The target is the hydrogenase maturation factor HypA from a Thermoprotei archaeon.

Target sequence: MIIFIYFFTHCDSVHEWSLAEGIYQAILEFAKNHDVKKVLEVEIKVGELMQLDLDLMKEAILMLAQGSVMEEAEIKLTVEKAAFSCEKCGHEWNFEVAKKEIEQRVSKDKLIKDDSGSLDLPLHYIPGLVYALATCPKCGSSNILVVRGRDIKIQKITVEK

Starting binder sequence: MEELIAEIKHFFRAMKKGDSDMNMEELAESLQFYLMLKLGADVLDVELDGDKMEVTFLKDGKEYKVKYDRKSGILILEDDDEEIEVDVNQ

Computed backbone of the complex, before any changes:
């Protein structure tokens, strides 16, 4: 028997272990409140901008799950693509567009290219830097929001009651 | 110097909006990238002491030092002759 449930967890920290602990505790609390016998599967969305080591995070969750209702659960981590919006004009764009906009306005002699010859901006290391560097591609405003892609959320929990 | 400190003030306000739990080392690294990428500067030195940061950089042949105190929110930009101060939170 499979029961679908959605949870949302916000975290401003970038440490995999503290994030894994928070997720683990949220699932345990859910299992307790719903008299769950066994957790079969957990799907977790990880924001593209958080730059987490997903293998390390999965390992941390599995290690915490030892001896719990989650011990045999399948842990699925998926990436949530980033989305940006302009507070001035309401235009919305993705991370690839944001990177191209930033590249047009930064000092060309400071640009670094990856092994494929594409420009390598440090946004995947320091996701908050996008707030400082990005502007709206439609109106040029620096008043932007990251609408999604900076958070972790529990998308689905499959249980055995 | 007015335009330069306005850019650096914008950086600190934007980083606070984007990631309020960033530690000082990450914040200083982010500032170095901002100075280099947005402002075309060369970073010469970075000093961290608790909630205080000092970054020395070269821009257009001129040396500057930016000082930031995260506890107070006070940002200072100085060169050889003068300094200016703003409150990042104001």
């Amino acid at each position: 028997m499979i029961i679908f449930i959605y949870f949302f967890t916000h975290c401003d920290s970038v440490h995999e272990w503290s994030l894994a602990e928070g997720i683990y505790q949220a699932i345990l609390e859910f299992a307790k409140n719903h008299d769950v016998k066994k957790v079969l599967e957990v799907e977790i969305k990880v924001g593209e901008l958080m730059q987490l080591d997903l293998d390390l995070m999965k390992e941390a969750i599995l290690m915490l799950a030892q001896g719990s209702v989650m011990e045999e659960a399948e842990i699925k981590l998926t990436v949530e693509k980033a989305a940006f919006s302009c507070e001035k004009c309401g235009h919305e764009w993705n991370f690839e567009v944001a990177k191209k906009e930033i590249e047009q306005r930064v000092s060309k002699d400071k640009l670094i290219k990856d092994d494929s010859g594409s420009l390598d901006l440090p946004l995947h290391y320091i996701p908050g830097l996008v707030y400082a560097l990005a502007t709206c591609p439609k109106c040029g405003s620096s008043n932007i929001l990251v609408v999604r892609g900076r958070d972790i959320k529990i998308q689905k929990i499959t249980v055995e009651k | 110097m007015e335009e330069l400190i306005a850019e650096i003030k914008h950086f600190f306000r934007a980083m606070k909006k984007g990631d309020s739990d960033m530690n000082m080392e990450e914040l200083a690294e982010s500032l170095q990238f901002y100075l280099m990428l947005k402002l075309g500067a060369d970073v010469l030195d970075v000093e961290l002491d608790g909630d205080k940061m000092e970054v020395t950089f070269l821009k257009d042949g001129k040396e500057y030092k930016v000082k930031y105190d995260r506890k107070s929110g006070i940002l200072i930009l100085e060169d050889d002759d003068e300094e200016i101060e703003v409150d990042v939170n104001q």

All structures and outcomes here are computed rather than measured, with the effect of each substitution inferred from how a model judges the interface.

What happens when Gly40Arg puts a long, charged side chain in the loop after the binder's second helix? The substitution is predicted to be neutral. Gly40 makes a backbone hydrogen bond to the target's Ser107, whereas Arg40 bonds to the backbone of the target's Arg105. This looks like an even trade, and the starting design remains the parent sequence, the best so far and the basis for the next trial.

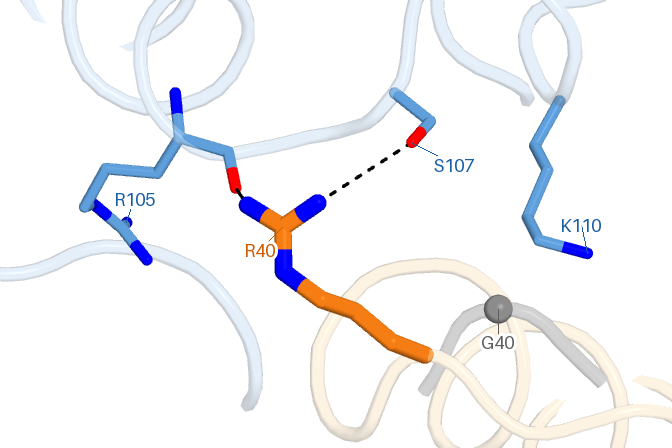
Gly40Arg beside the target's Arg105, Ser107 and Lys110, with the old residue in gray, the new one in orange and target residues in blue. The close-ups each come from a single predicted structure, whose polar contacts are dashed; the discussion ignores those that don't recur across predictions.

How does Gly18Ala, in the binder's first helix, fare? The modelled interface improves. Alanine keeps the backbone hydrogen bond to the target's Arg150 and adds contact with its Gly128 and Tyr131, although the binder's Met36 loses touch with the target's Lys110. The new methyl group probably fills a small gap, and alanine also suits a helix better than glycine does. Ala18 joins the parent sequence.

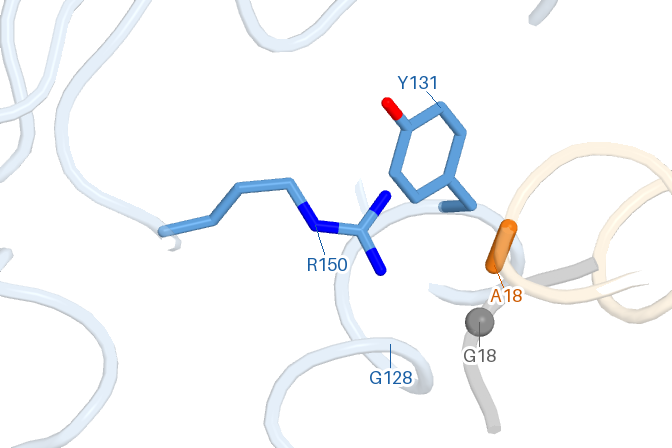
Gly18Ala with the target's Gly128, Tyr131 and Arg150.

What about Lys17Met, one position earlier? This variant is less likely to bind, by the model. Lys17 forms a salt bridge with the target's Glu87, lies against Tyr131 and donates a hydrogen bond to the backbone of Ile144. Methionine keeps none of this and only grazes the target's Arg150. The site seems to need lysine's charged tip, and Lys17 stays.

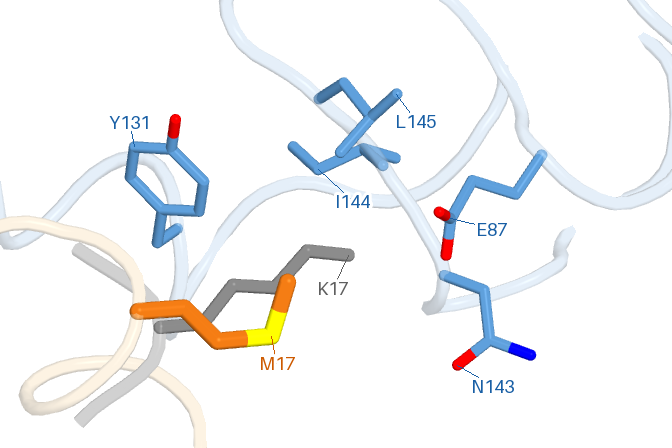
Lys17Met with the target's Glu87, Tyr131, Asn143, Ile144 and Leu145.

How does the same exchange play out in the second helix, as Lys38Met? Here it brings a predicted gain. Lys38 holds its positive charge close to that of the target's Arg105, while Met38 settles against both Arg105 and Leu133. Relieving repulsion and adding nonpolar contact apparently outweigh losses elsewhere, between the binder's Ser30 and Leu37 and the target's Ile126 and Leu111, respectively. Met38 is carried forward.

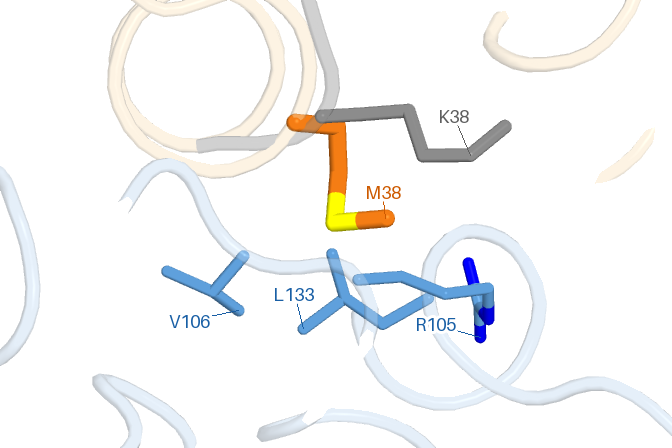
Lys38Met with the target's Arg105, Val106 and Leu133.

What does Ser30Ala/Met38Leu/Leu39Phe do? It comes out level in the prediction, so the parent sequence stands. Ala30 meets the target's Ile126, and Leu38 contacts its Val106 as well as Arg105 and Leu133. Phe39, like the leucine before it, only brushes the target's Ser107, while the binder's His10 gains contact with the target's Ser142. Leucine seems an acceptable nonpolar alternative at position 38, though it is not tested alone.

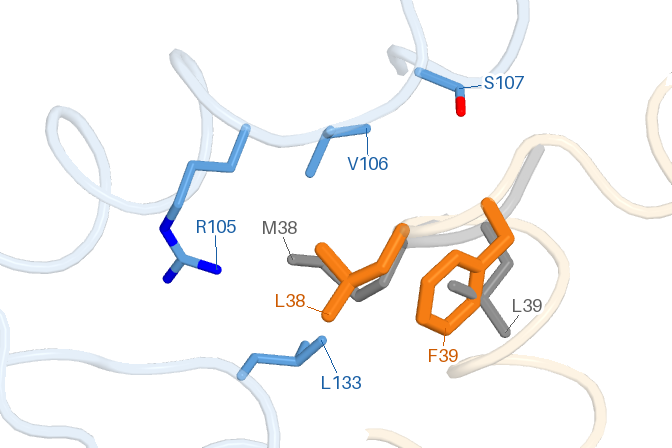
Met38Leu and Leu39Phe with the target's Arg105, Val106, Ser107 and Leu133.

Where does Met15Glu/Glu29Asp/Ser30Ala land? It comes out far behind in the prediction and is dropped. Met15 rests on the target's Gly128 and Leu129, but Glu15 finds no lasting contact, and the shorter Asp29 scarcely reaches the target's Ile126. The binder's Met38 also loses the target's Arg105. New contacts from Ala30 and His10 to the target's Ile126 and Ala132 do not compensate. A charge facing a nonpolar patch is a plausible cause, but the trial does not isolate it.

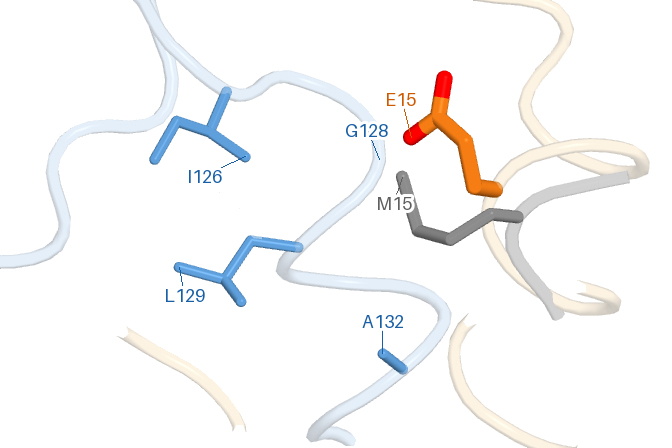
Met15Glu with the target's Ile126, Gly128, Leu129 and Ala132.

What does Ser30Ala do by itself? The prediction is essentially unchanged. Serine skims the target's Ile126 and Leu129, and alanine sits more firmly on Ile126. Elsewhere, the binder's Leu37 picks up the target's Leu111, while Gly40 loses its hydrogen bond to the target's Ser107. Ser30 is retained, and the result suggests that the previous loss involves one or both acidic substitutions.

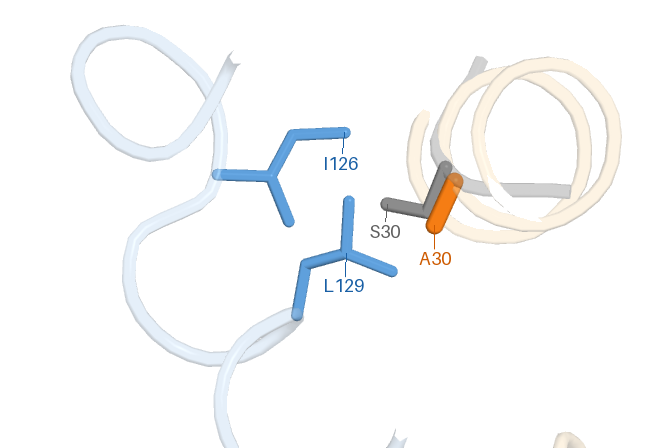
Ser30Ala with the target's Ile126 and Leu129.

Does Glu63Ile, in the binder's third strand, make a difference? It is predicted to be neutral. Neither glutamate nor isoleucine has any sustained contact with the target, which probably explains why so different a side chain matters so little. The parent sequence keeps Glu63.

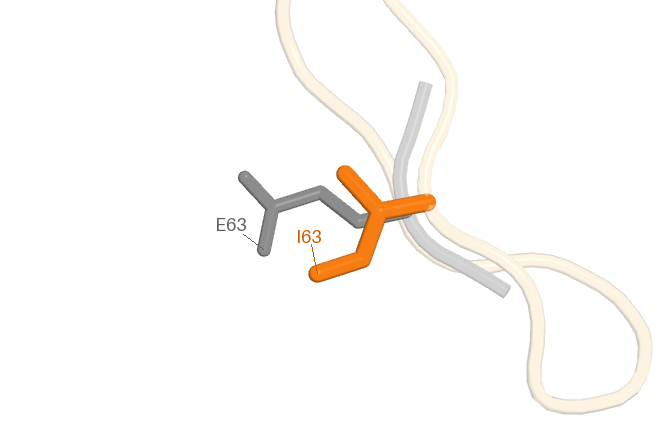
Glu63Ile, with no target residue close enough to be drawn.

How does the design respond to Met22Leu/Glu26Ser/Met38Lys? The modelled interface deteriorates, and the variant is set aside. Leu22 loses methionine's faint contact with the target's Ile126, and position 26 stays at the fringe of that residue. Lys38 gives up close packing against the target's Arg105 and Leu133, though Leu37 gains its Leu111. The earlier single substitution at position 38 makes the returning positive charge the likeliest cause.

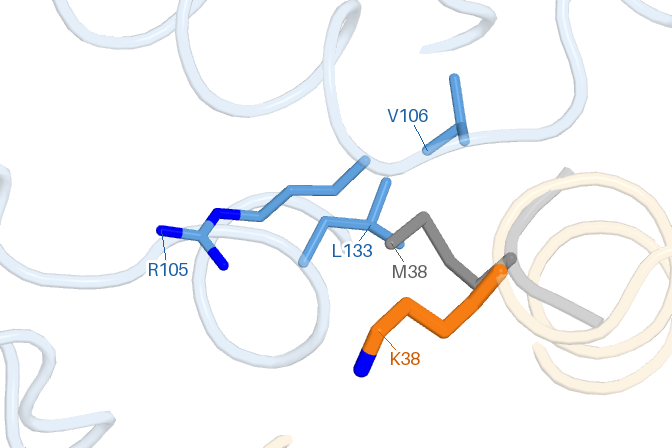
Met38Lys with the target's Arg105, Val106 and Leu133.

What comes of Ala18Thr/Met38Glu/Ala41Asp? The result is a large predicted loss, and none of it is kept. In the parent sequence, Ala18 fits against the target's Gly128 and Tyr131, Met38 against its Arg105 and Leu133, and Ala41 lightly meets its Lys110. The model cannot place the variant reliably, so there are no new contacts to explain the result. Branched threonine may crowd its site, or glutamate may be a poor match for Leu133 despite the positive charge nearby.

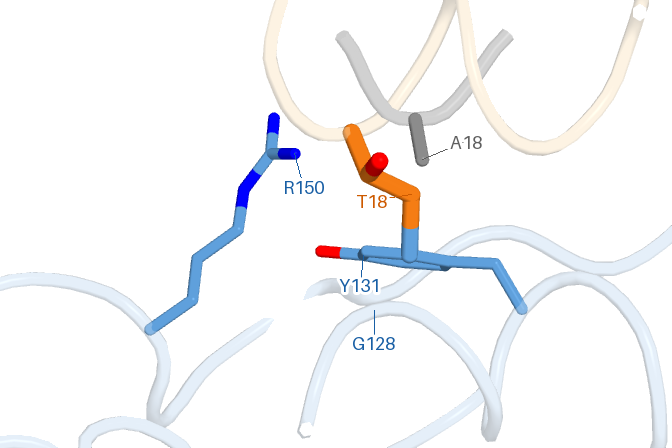
Ala18Thr with the target's Gly128, Tyr131 and Arg150.

What is the effect of Glu26Gln/Phe33Met/Leu37Tyr, all in the second helix? The combination is predicted to be deleterious. Tyr37 keeps the backbone hydrogen bond with the target's Ser107 and the contact with Pro122, but loses leucine's packing against Val106 and Lys110. Met33 holds the target's Pro122 and Leu129 and adds Phe4, Met38 gains its Val106, and Gln26 remains marginal. The losses hint that tyrosine fits poorly at position 37, though the other substitutions may contribute. The parent sequence is unchanged.

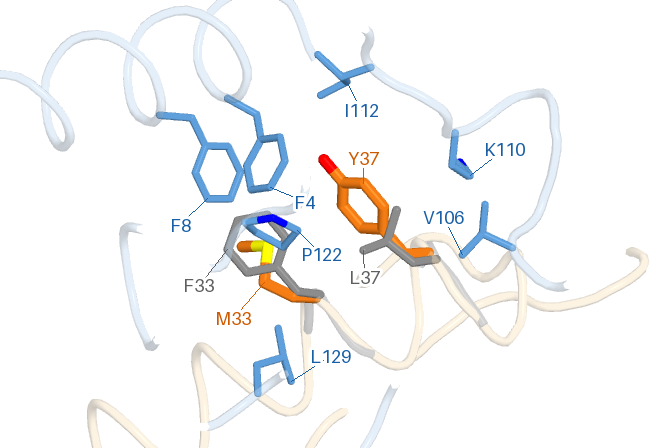
Leu37Tyr and Phe33Met with the target's Phe4, Phe8, Val106, Lys110, Ile112, Pro122 and Leu129.

How does Phe33Leu/Gly40Gln/Asp42Tyr compare with the parent sequence? It comes out behind in the prediction and is discarded. Leu33 preserves the contacts with the target's Pro122 and Leu129, and Leu37 gains its Leu111. However, Gln40 loses the backbone hydrogen bond to the target's Ser107, and Tyr42 gives up the salt bridge to its Lys110. Losing these polar links without replacement may be the cost, though no single substitution can be blamed.

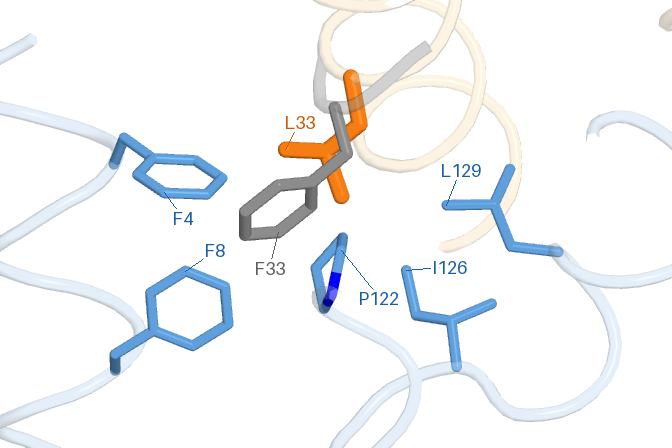
Phe33Leu with the target's Phe4, Phe8, Pro122, Ile126 and Leu129.

What happens with Glu26Leu/Glu29Met/Ser30Ala? This design is more likely to bind, by the model, and becomes the parent sequence. The changes surround the target's Ile126: Met29 takes over glutamate's contact, Ala30 sits more snugly than serine, and Leu26 still only grazes it. The binder's Met22 now closes against it too. A more hydrophobic cradle plausibly suits isoleucine. Since Ser30Ala alone is neutral, the gain appears to need at least one of the glutamate replacements.

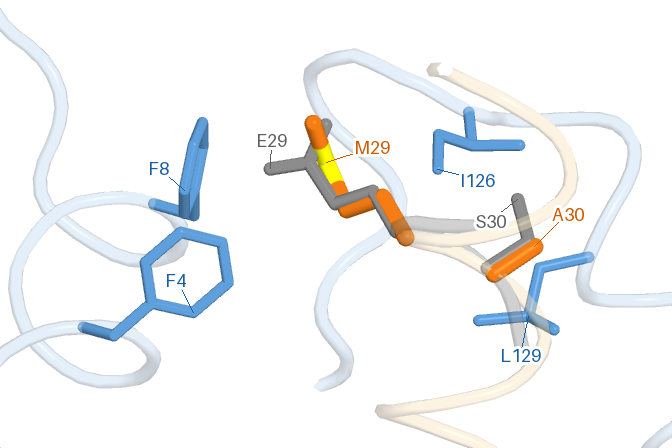
Glu29Met and Ser30Ala with the target's Phe4, Phe8, Ile126 and Leu129.

Does Leu48Val, in the binder's first strand, shift the prediction? There is no appreciable predicted gain or loss. Neither side chain engages the target, and although the binder's Leu26 now rests against the target's Ile126, that indirect change brings no evident benefit. Leu48 stays.

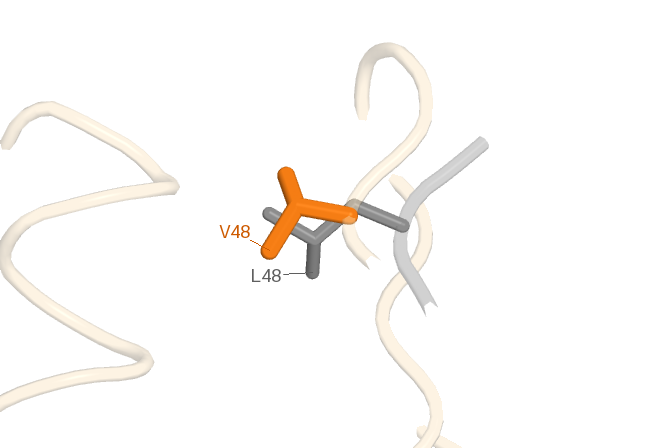
Leu48Val, with no target residue near enough to be shown.

How does Ala30Met fare in the second helix? The modelled interface deteriorates sharply, so Ala30 is kept. Alanine contacts the target's Ile126, and methionine extends to Gly128 and Leu129 as well. The binder's Phe33 and Leu37 also gain contacts, but its Met15 loses the target's Gly128 and its Met22 loses Ile126. The larger side chain may be displacing its neighbors, a reminder that added contact need not mean a better fit.

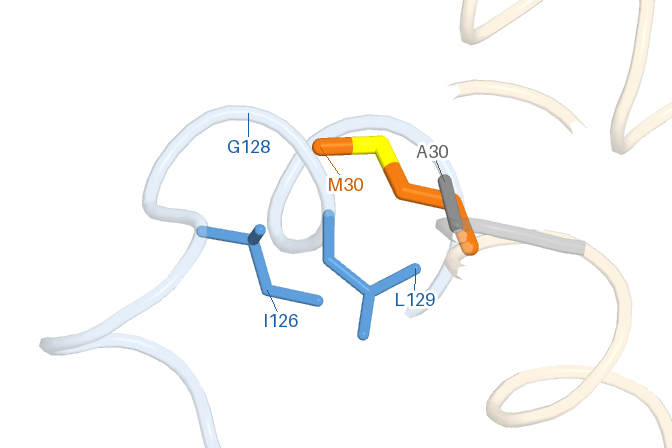
Ala30Met with the target's Ile126, Gly128 and Leu129.

The best design overall carries Gly18Ala/Glu26Leu/Glu29Met/Ser30Ala/Lys38Met. It comes out far ahead of the start in the prediction, and its interface is modelled with confidence.

Final binder sequence: MEELIAEIKHFFRAMKKADSDMNMELLAMALQFYLMLMLGADVLDVELDGDKMEVTFLKDGKEYKVKYDRKSGILILEDDDEEIEVDVNQ

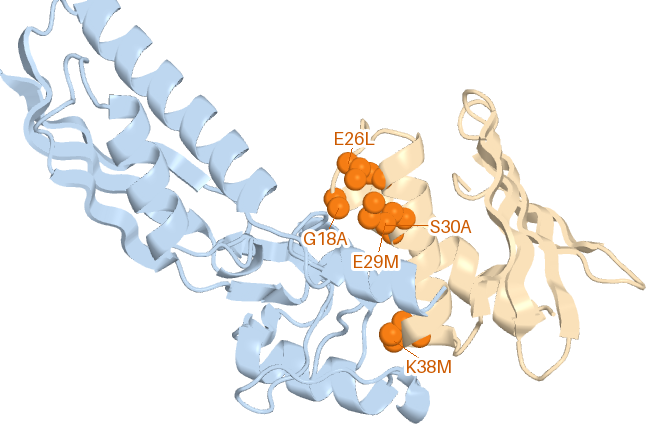
The final complex, with the target in pale blue, the binder in pale orange and side chains that differ from the start as orange spheres.

The predictions favor a binder that covers the target's largely nonpolar surface from Pro122 to Leu133 with two helices. On the first, Ala14, Met15 and a compact Ala18 lie across the target's Gly128, Leu129, Tyr131 and Ala132. Around the target's Ile126, the favored set is hydrophobic: Met22, Leu26, Met29 and a small Ala30. Further along, Phe33 meets the target's Ile5, Phe8, Pro122 and Leu129, and Leu37 meets its Val106 and Pro122. Binder position 38 does best with methionine, or perhaps leucine, against the target's Arg105 and Leu133.

They also favor keeping the polar links around that surface, most clearly the binder's Lys17 with the target's Glu87 and Ile144 backbone. Asp42 pairs with the target's Lys110, His10 bonds to its Ala132 backbone, and the binder's own backbone reaches the target's Ser107 and Arg150. The predictions disfavor methionine in place of Lys17, a positive charge at position 38 and a bulky residue at position 30. On the weaker evidence of combined substitutions, they also argue against acidic residues at binder positions 15 and 38, threonine at 18, and tyrosine at 37 or 42.